# Antibody Fv substitutions against an archaeal Mth938-like protein

The target is an Mth938-like domain-containing protein from Archaea.

Target sequence: MEVEHYSFGRIRIGGRDYTSDVIVGPDFLKPNWWRKEGHRVFLEDIEEVFDLRPEVVVFGTGASGRVVVDDAVIEKLRNLGAEVIVERTDEAVKRYNKLLKAGRRVVLAAHLTC

Starting antibody Fv: VH: EVQLVESGGGLVQPGRSLRLSCAASGFTSIALGSNWVRQAPGKGLEWVSGIAIFSGKTSYADSVQGRFTISRDNGKNSLYLQMNSLRAEDTALYFCAKDVAPRGVAFHNFVWGQGTMVTVSS VL: QSELTQPRSVSGSPGQSVTISCTGSSSIFTGNLNVHWYQQHPGKAPKLLISGNSRRASGVPDRFSGSKSGNTASLTISGLQAEDEADYYCQSRGENPSEHVFGTGTDVTVL

Computed backbone of the complex, before any changes:
Amino acid sequence: MEVEHYSFGRIRIGGRDYTSDVIVGPDFLKPNWWRKEGHRVFLEDIEEVFDLRPEVVVFGTGASGRVVVDDAVIEKLRNLGAEVIVERTDEAVKRYNKLLKAGRRVVLAAHLTC
Amino acid sequence: EVQLVESGGGLVQPGRSLRLSCAASGFTSIALGSNWVRQAPGKGLEWVSGIAIFSGKTSYADSVQGRFTISRDNGKNSLYLQMNSLRAEDTALYFCAKDVAPRGVAFHNFVWGQGTMVTVSS
Amino acid sequence: QSELTQPRSVSGSPGQSVTISCTGSSSIFTGNLNVHWYQQHPGKAPKLLISGNSRRASGVPDRFSGSKSGNTASLTISGLQAEDEADYYCQSRGENPSEHVFGTGTDVTVL
Repeated sequence: MEVEHYSFGRIRIGGRDYTSDVIVGPDFLKPNWWRKEGHRVFLEDIEEVFDLRPEVVVFGTGASGRVVVDDAVIEKLRNLGAEVIVERTDEAVKRYNKLLKAGRRVVLAAHLTC
Repeated sequence: EVQLVESGGGLVQPGRSLRLSCAASGFTSIALGSNWVRQAPGKGLEWVSGIAIFSGKTSYADSVQGRFTISRDNGKNSLYLQMNSLRAEDTALYFCAKDVAPRGVAFHNFVWGQGTMVTVSS
Repeated sequence: QSELTQPRSVSGSPGQSVTISCTGSSSIFTGNLNVHWYQQHPGKAPKLLISGNSRRASGVPDRFSGSKSGNTASLTISGLQAEDEADYYCQSRGENPSEHVFGTGTDVTVL
């Protein structure tokens, strides 16, 4: 599913606006993506992603890049064969859409605010 | 190419048990889960149970919850369905199906076996 | 409610077009799910026709086409032929990755 628009605190997917963090892939959407810590991503926060067998995972770290992806998350995704990209959410959305249009099995896990 | 072969179907009496097996072979697409899907005579397809490839999380249709158990043996590339407390309405052709993503394809789809027939009748 | 609703049957004469709808509730991933289509002849396993709403599987004739708008996916068979007489099912994922949902099925009759 393509991201149609992103601005601070708002992301449009499939003609609908979401105002909480999201995980999205070609055949997957989790709205209201809650994390144990608001500016961290731990293994328990993305368990659903492992079963999606992504080729690429793009983390959107927020408008100010405040989200820190735990090293254990990056290591596990890479051990499962995924490329891991960590960028500010505006750039992460662009990269996700580019990879999706290129036919890659890409997942975006996006923090929408700071 | 993935090939799926089901076995273990047959005629059983209500209240008895039966165990289905599915052997997978062939070229590896990326597998995301394994499933049992059934089709009662003259009826549509009904998803019965699934198991996710990494977490091993299982899910069941309401109609079989508590009676059927899905399991796998990754070393034998095999999927199983233990069917207990069988009822006449469980009579169906049971398909093994894998949820796969072929190379260069972002979407997942089922690859199907030929099915094994289970008949529950007194 | 996790159900994909299809018409029970459709019919057409050879050379005509038929369209099969598949409608999901908005509770199935807020209507953003991709839909896959399977053809099933009597006594056979289902065969993939369309994946990802519109991508034809290898070897599937171009008279089969798929689309999706909102919570409704459509399969169109143009130039209907006798061998197209079969049952057709849409399919998507359920609320979690290990759950799946099949449509109610549509019987296509060639007159």

The site spans the target's Pro26–Asp27 loop, strand residues including Arg16, Tyr18, Phe28 and Leu29, a helical stretch around Asp51 leading into Arg53, and the Gly103–Arg105 loop. Numbering is sequential along each chain and follows no antibody scheme.

All structures and changes in binding are computed, not measured. Each candidate is made from the best design so far and compared with it.

## Light-chain Thr30→Ile

Light-chain Thr30, in CDR-L1, rests against target Arg16. If it were replaced by isoleucine, binding would probably be about the same. Isoleucine makes no lasting target contact, which suggests that the threonine contact contributes little. Threonine stays.

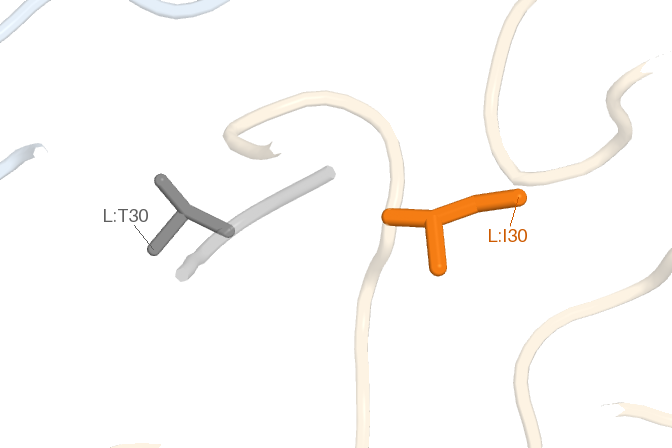
Light-chain Thr30→Ile, with the old binder overlaid on the new pose, the old side chain gray and the new one orange; target residues, blue in close-ups, are too distant to appear. Throughout, dashed lines are the polar contacts of just the one model drawn; the text follows the consensus of the predictions, so the two can differ.

## Heavy-chain Ala106→Pro

Heavy-chain Ala106, in CDR-H3, sits against target Pro26. With proline here, interaction with the target is predicted to be favoured. Proline keeps that contact and adds target Gly103. Its compact ring plausibly fills the space between the two target loops while stiffening CDR-H3. The substitution is carried forward.

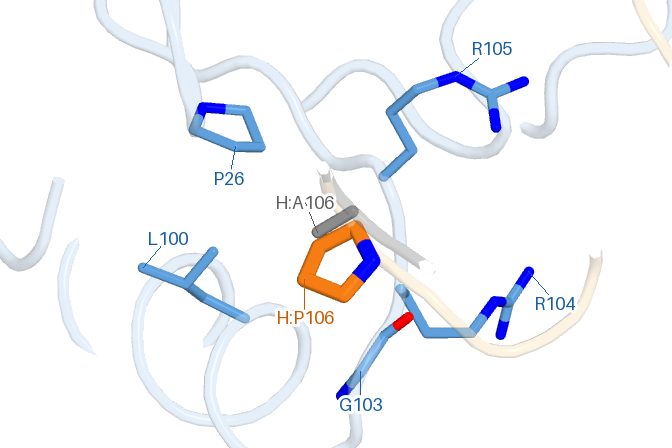
Heavy-chain Ala106→Pro with target Pro26, Leu100 and Gly103 to Arg105.

## Light-chain Asn34→Lys

Light-chain Asn34, in CDR-L1, hydrogen-bonds to the backbone of target Pro26 and to target Asp27, against which it also lies. Carrying lysine, the binder is expected to attach far less firmly. The candidate cannot be placed reliably on the target, so its contacts are unknown. A long cation may be unable to reproduce the short amide's hydrogen bonds, even beside an acidic residue. Asparagine stays.

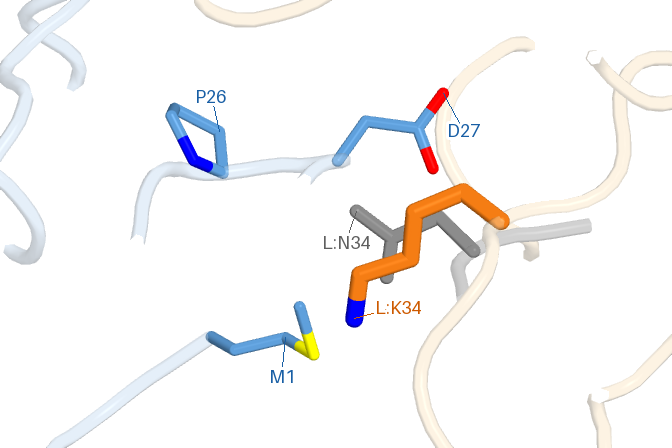
Light-chain Asn34→Lys with target Met1, Pro26 and Asp27.

## Heavy-chain Phe107→Ile

Heavy-chain Phe107, in CDR-H3, lies against target Pro26. Introduced here, isoleucine gives a lower predicted affinity. It finds no stable contact, and neighbouring heavy-chain His108 stops packing against target Asp27. Flat aromatic rings pair well with proline, and the shorter, branched side chain probably cannot offer that surface. Phenylalanine is retained.

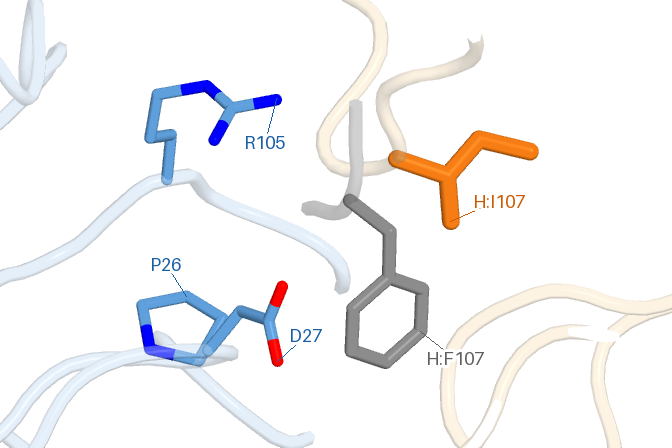
Heavy-chain Phe107→Ile with target Pro26, Asp27 and Arg105.

## Heavy-chain Phe54→Arg

Heavy-chain Phe54, in CDR-H2, touches target Phe50, Asp51, Lys76 and Leu80. Arginine makes for an essentially unchanged binder in the prediction. It keeps the contact with target Leu80 but brings its positive charge near target Arg53. These contacts do not explain why the exchange is tolerated. Phenylalanine stays.

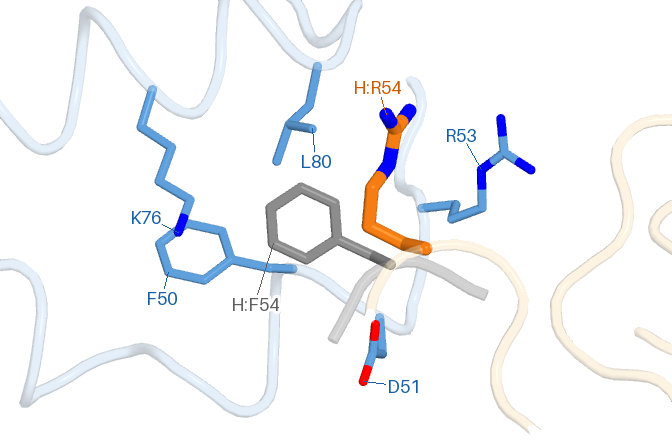
Heavy-chain Phe54→Arg with target Phe50, Asp51, Arg53, Lys76 and Leu80.

## Heavy-chain Pro106→Gly

Heavy-chain Pro106 contacts target Pro26 and Gly103. Replacing it with glycine is worth a look, because it is predicted to impair binding. No dependable bound arrangement emerges. Glycine removes the ring and frees the backbone, so lost packing and a looser CDR-H3 are both plausible causes. Proline is retained.

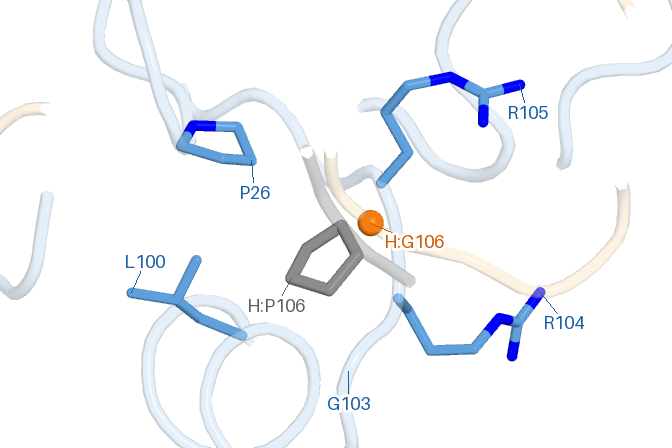
Heavy-chain Pro106→Gly with target Pro26, Leu100 and Gly103 to Arg105.

## Heavy-chain Pro106→Tyr

Heavy-chain Pro106 again starts against target Pro26 and Gly103. If tyrosine took its place, binding would probably be severely compromised. The geometry of this complex is uncertain, but the large ring may not fit between the target loops. Taken with alanine and glycine, this suggests a position suited to a compact, rigid residue. Proline stays.

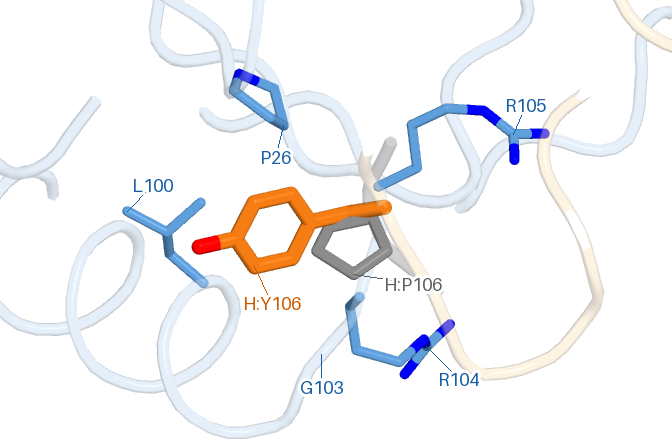
Heavy-chain Pro106→Tyr with target Pro26, Leu100 and Gly103 to Arg105.

## Light-chain Asn34→Arg

Light-chain Asn34 hydrogen-bonds to the target's Pro26 backbone and to its Asp27. With arginine here, interaction is predicted to be strongly disfavoured. As with lysine, there is no trustworthy placement to inspect. The shared result suggests that size and hydrogen-bond geometry matter more here than a charge opposite to that of target Asp27. Asparagine is retained.

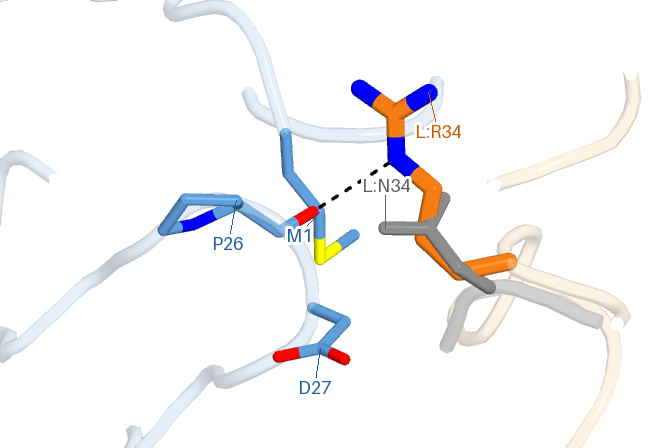
Light-chain Asn34→Arg with target Met1, Pro26 and Asp27.

## Heavy-chain Ala31→Asp

Heavy-chain Ala31, in CDR-H1, hydrogen-bonds through its backbone to target Arg53. Carrying aspartate, the binder is expected to attach more firmly. The backbone bond persists, and heavy-chain Ile53 gains contact with target Asp51. A negative charge near the target arginine probably helps, although no salt bridge appears. Aspartate joins the best design so far.

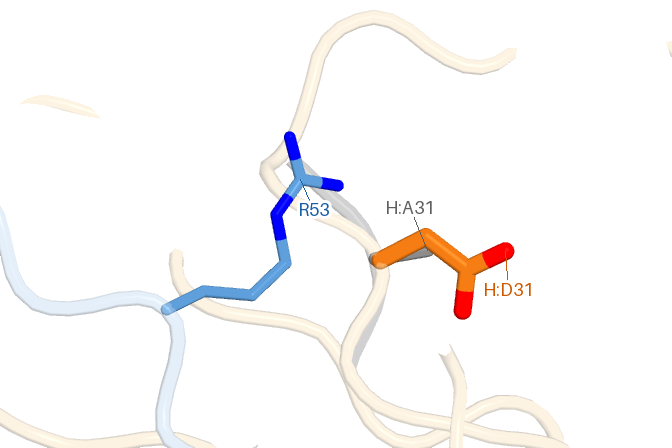
Heavy-chain Ala31→Asp with target Arg53.

## Heavy-chain Ile53→Phe

Heavy-chain Ile53, in CDR-H2, leans on target Asp51 and Arg53. Introduced here, phenylalanine gives a predicted affinity that is roughly conserved. It touches only target Arg53, a contact that heavy-chain Leu32 gains and heavy-chain Phe54 loses, while heavy-chain Pro106 reaches target Leu100. The gains and losses may cancel. Isoleucine stays.

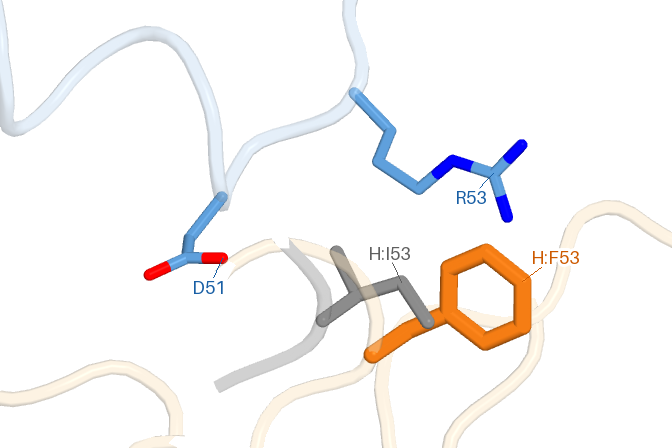
Heavy-chain Ile53→Phe with target Asp51 and Arg53.

## Heavy-chain Lys57→Glu

Heavy-chain Lys57, in CDR-H2, has no persistent contact with the target. Glutamate is predicted to make for a much worse binder. It has no persistent contact either. Elsewhere, a hydrogen bond to target Asp27 passes from light-chain Asn34 to light-chain His36, and heavy-chain Leu32 meets target Arg53. These shifts hardly explain so large a loss. One possibility is that reversing the charge repels nearby target Glu47, since charges act without touching. Lysine is retained.

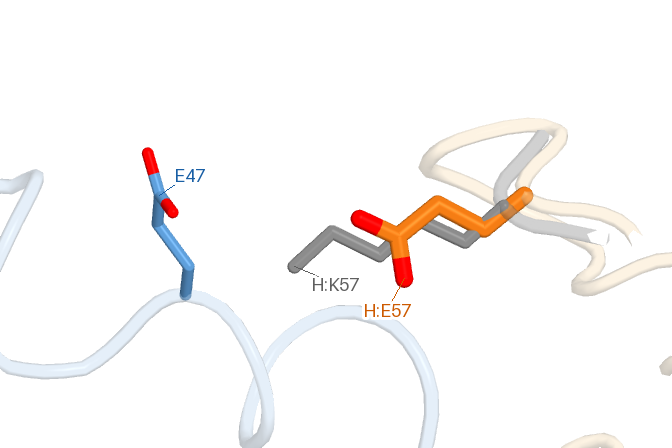
Heavy-chain Lys57→Glu with target Glu47.

## Light-chain Ile28→Asn

Light-chain Ile28, in CDR-L1, only grazes target Arg16 and Tyr18. Asparagine here deserves a look, because it is predicted to improve binding. It merely brushes target Arg16, but its neighbours gain contacts: light-chain Phe29 with target Leu29, and light-chain Asn32 with target Arg16. Heavy-chain Leu32 also meets target Arg53, while light-chain Asn34 loses its hydrogen bond to target Asp27. The benefit may be indirect, with a polar residue letting CDR-L1 settle against the target strands. The substitution is carried forward.

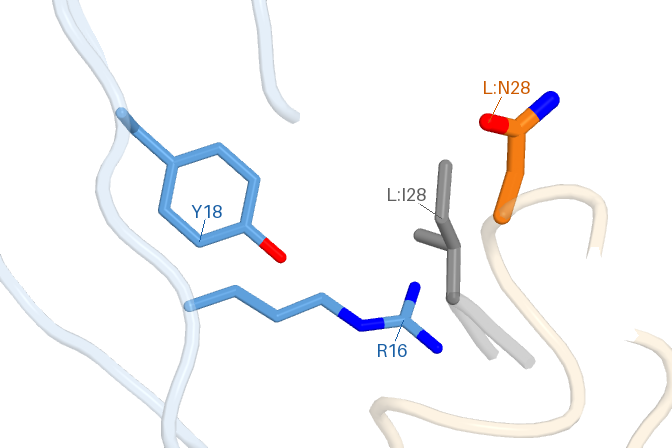
Light-chain Ile28→Asn with target Arg16 and Tyr18.

## Heavy-chain Asp31→Trp

Heavy-chain Asp31 holds target Arg53 through a backbone hydrogen bond. If it became tryptophan, binding would probably be greatly weakened. The bond gives way to a glancing contact. Heavy-chain Ile53 also loses target Asp51 and Arg53, and heavy-chain His108 loses its backbone bond to target Asp27. Besides removing the charge, the bulky indole probably displaces the binder where alanine and aspartate both fit. Aspartate stays.

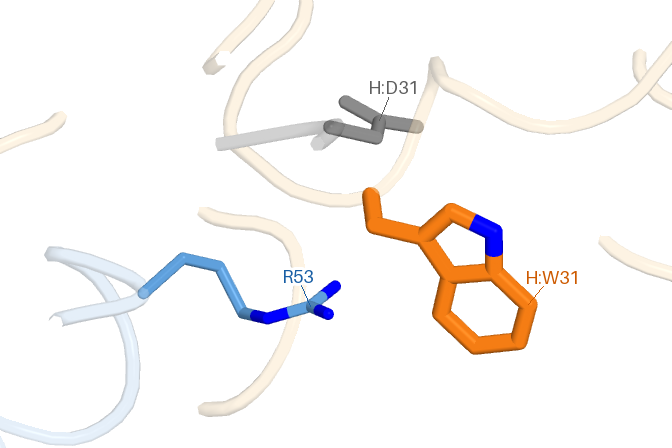
Heavy-chain Asp31→Trp with target Arg53, the old binder overlaid on the new pose.

## Heavy-chain Ser55→Thr

Heavy-chain Ser55, in CDR-H2, hydrogen-bonds to target Asp51 through both backbone and side chain. With threonine, the interaction is predicted to be largely unaffected. Threonine preserves these bonds and adds packing against the same aspartate, while some contacts shift elsewhere. The shared hydroxyl probably does the useful work, with little gained from the methyl group. Serine is retained.

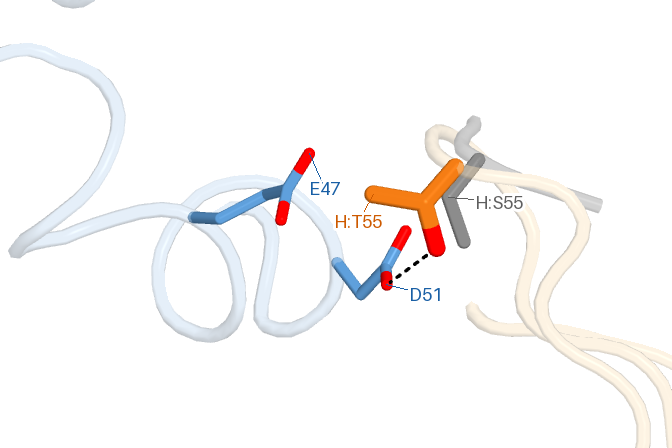
Heavy-chain Ser55→Thr with target Glu47 and Asp51.

## Light-chain Asn32→Gly

Light-chain Asn32, in CDR-L1, hydrogen-bonds to target Arg16 and Tyr18 and rests against that arginine. Carrying glycine, the binder is expected to attach less firmly. Glycine only skims target Met1 and Gly14, and light-chain Phe29 loses target Leu29 and Pro31. New hydrogen bonds, from the light-chain Ser27 backbone to target Arg16 and from light-chain Asn34 to target Asp27, apparently cannot make up for the missing amide and packing. Asparagine stays.

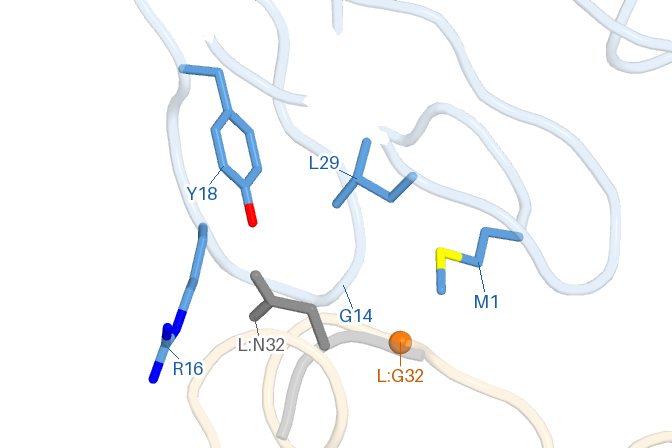
Light-chain Asn32→Gly with target Met1, Gly14, Arg16, Tyr18 and Leu29.

## Light-chain Leu33→Trp

Light-chain Leu33, in CDR-L1, sits against target Phe28. Introduced here, tryptophan gives a reduced predicted affinity. It makes only faint contact with target Met1, Phe28 and Leu29. Despite some gains elsewhere, light-chain Phe29 loses target Leu29 and Pro31, and light-chain Asn32 no longer packs against target Arg16. The larger ring probably keeps the loop from seating closely. Leucine is retained.

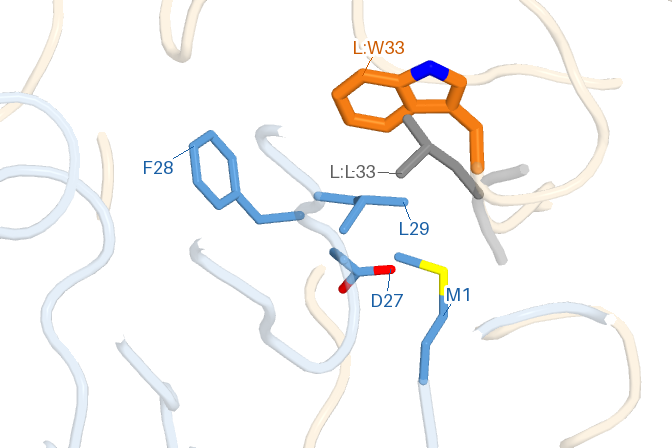
Light-chain Leu33→Trp with target Met1, Asp27, Phe28 and Leu29.

## Light-chain Phe29→Ile

Light-chain Phe29, in CDR-L1, covers target Leu29 and Pro31. Isoleucine is predicted to make for a better binder. It keeps the same partners, while light-chain Pro97 gains target Phe28 and heavy-chain His108 loses a hydrogen bond to target Asp27. The smaller aliphatic side chain may fit this hydrophobic patch more snugly, though the contacts do not settle the reason. The substitution is kept.

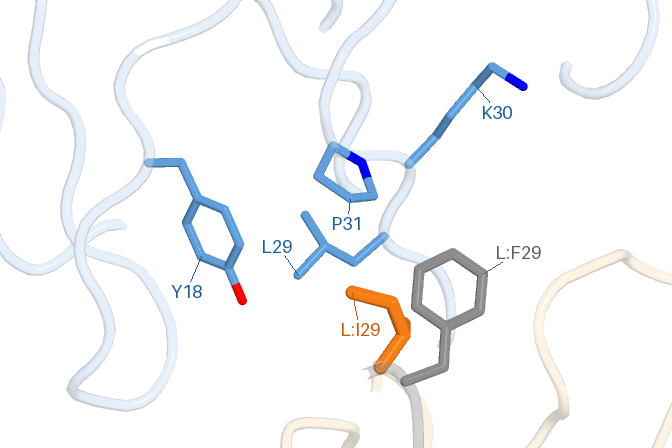
Light-chain Phe29→Ile with target Tyr18, Leu29, Lys30 and Pro31.

## Heavy-chain Ala31→Asp + Ala106→Pro with light-chain Ile28→Asn + Phe29→Ile

The best design overall carries these four substitutions. It is predicted to bind far better than the starting Fv, and its interface is modelled with confidence.

Final sequence: VH: EVQLVESGGGLVQPGRSLRLSCAASGFTSIDLGSNWVRQAPGKGLEWVSGIAIFSGKTSYADSVQGRFTISRDNGKNSLYLQMNSLRAEDTALYFCAKDVAPRGVPFHNFVWGQGTMVTVSS VL: QSELTQPRSVSGSPGQSVTISCTGSSSNITGNLNVHWYQQHPGKAPKLLISGNSRRASGVPDRFSGSKSGNTASLTISGLQAEDEADYYCQSRGENPSEHVFGTGTDVTVL

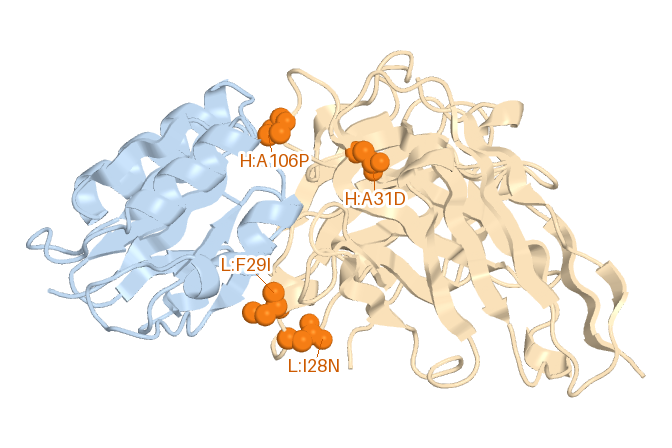
The whole final complex, with the target pale blue, the binder pale orange and side chains that differ from the start as orange spheres.

## What this target wants from a binder

Around target Pro26 and Asp27, the predictions favour close fit. Heavy-chain position 106 does best with proline, ahead of alanine, flexible glycine and bulky tyrosine, and heavy-chain position 107 prefers an aromatic phenylalanine to isoleucine. Light-chain position 34 favours a short amide that bonds to the target backbone. Lysine and arginine are to be avoided there despite the adjacent acid.

Around target Asp51 and Arg53, they favour a small acidic residue at heavy-chain position 31, where tryptophan is costly. Either serine or threonine at heavy-chain position 55 supplies a hydroxyl for target Asp51, and heavy-chain positions 53 and 54 tolerate the replacements tried. Heavy-chain Lys57 is best kept in preference to glutamate, even without a steady contact.

Along the target strands, the predictions favour asparagine at light-chain position 28, a hydrogen-bonding amide at light-chain position 32 facing target Tyr18, and medium-sized aliphatic residues at light-chain positions 29 and 33 against target Phe28, Leu29 and Pro31. At both of these hydrophobic positions, the larger aromatic side chain is predicted to bind less well.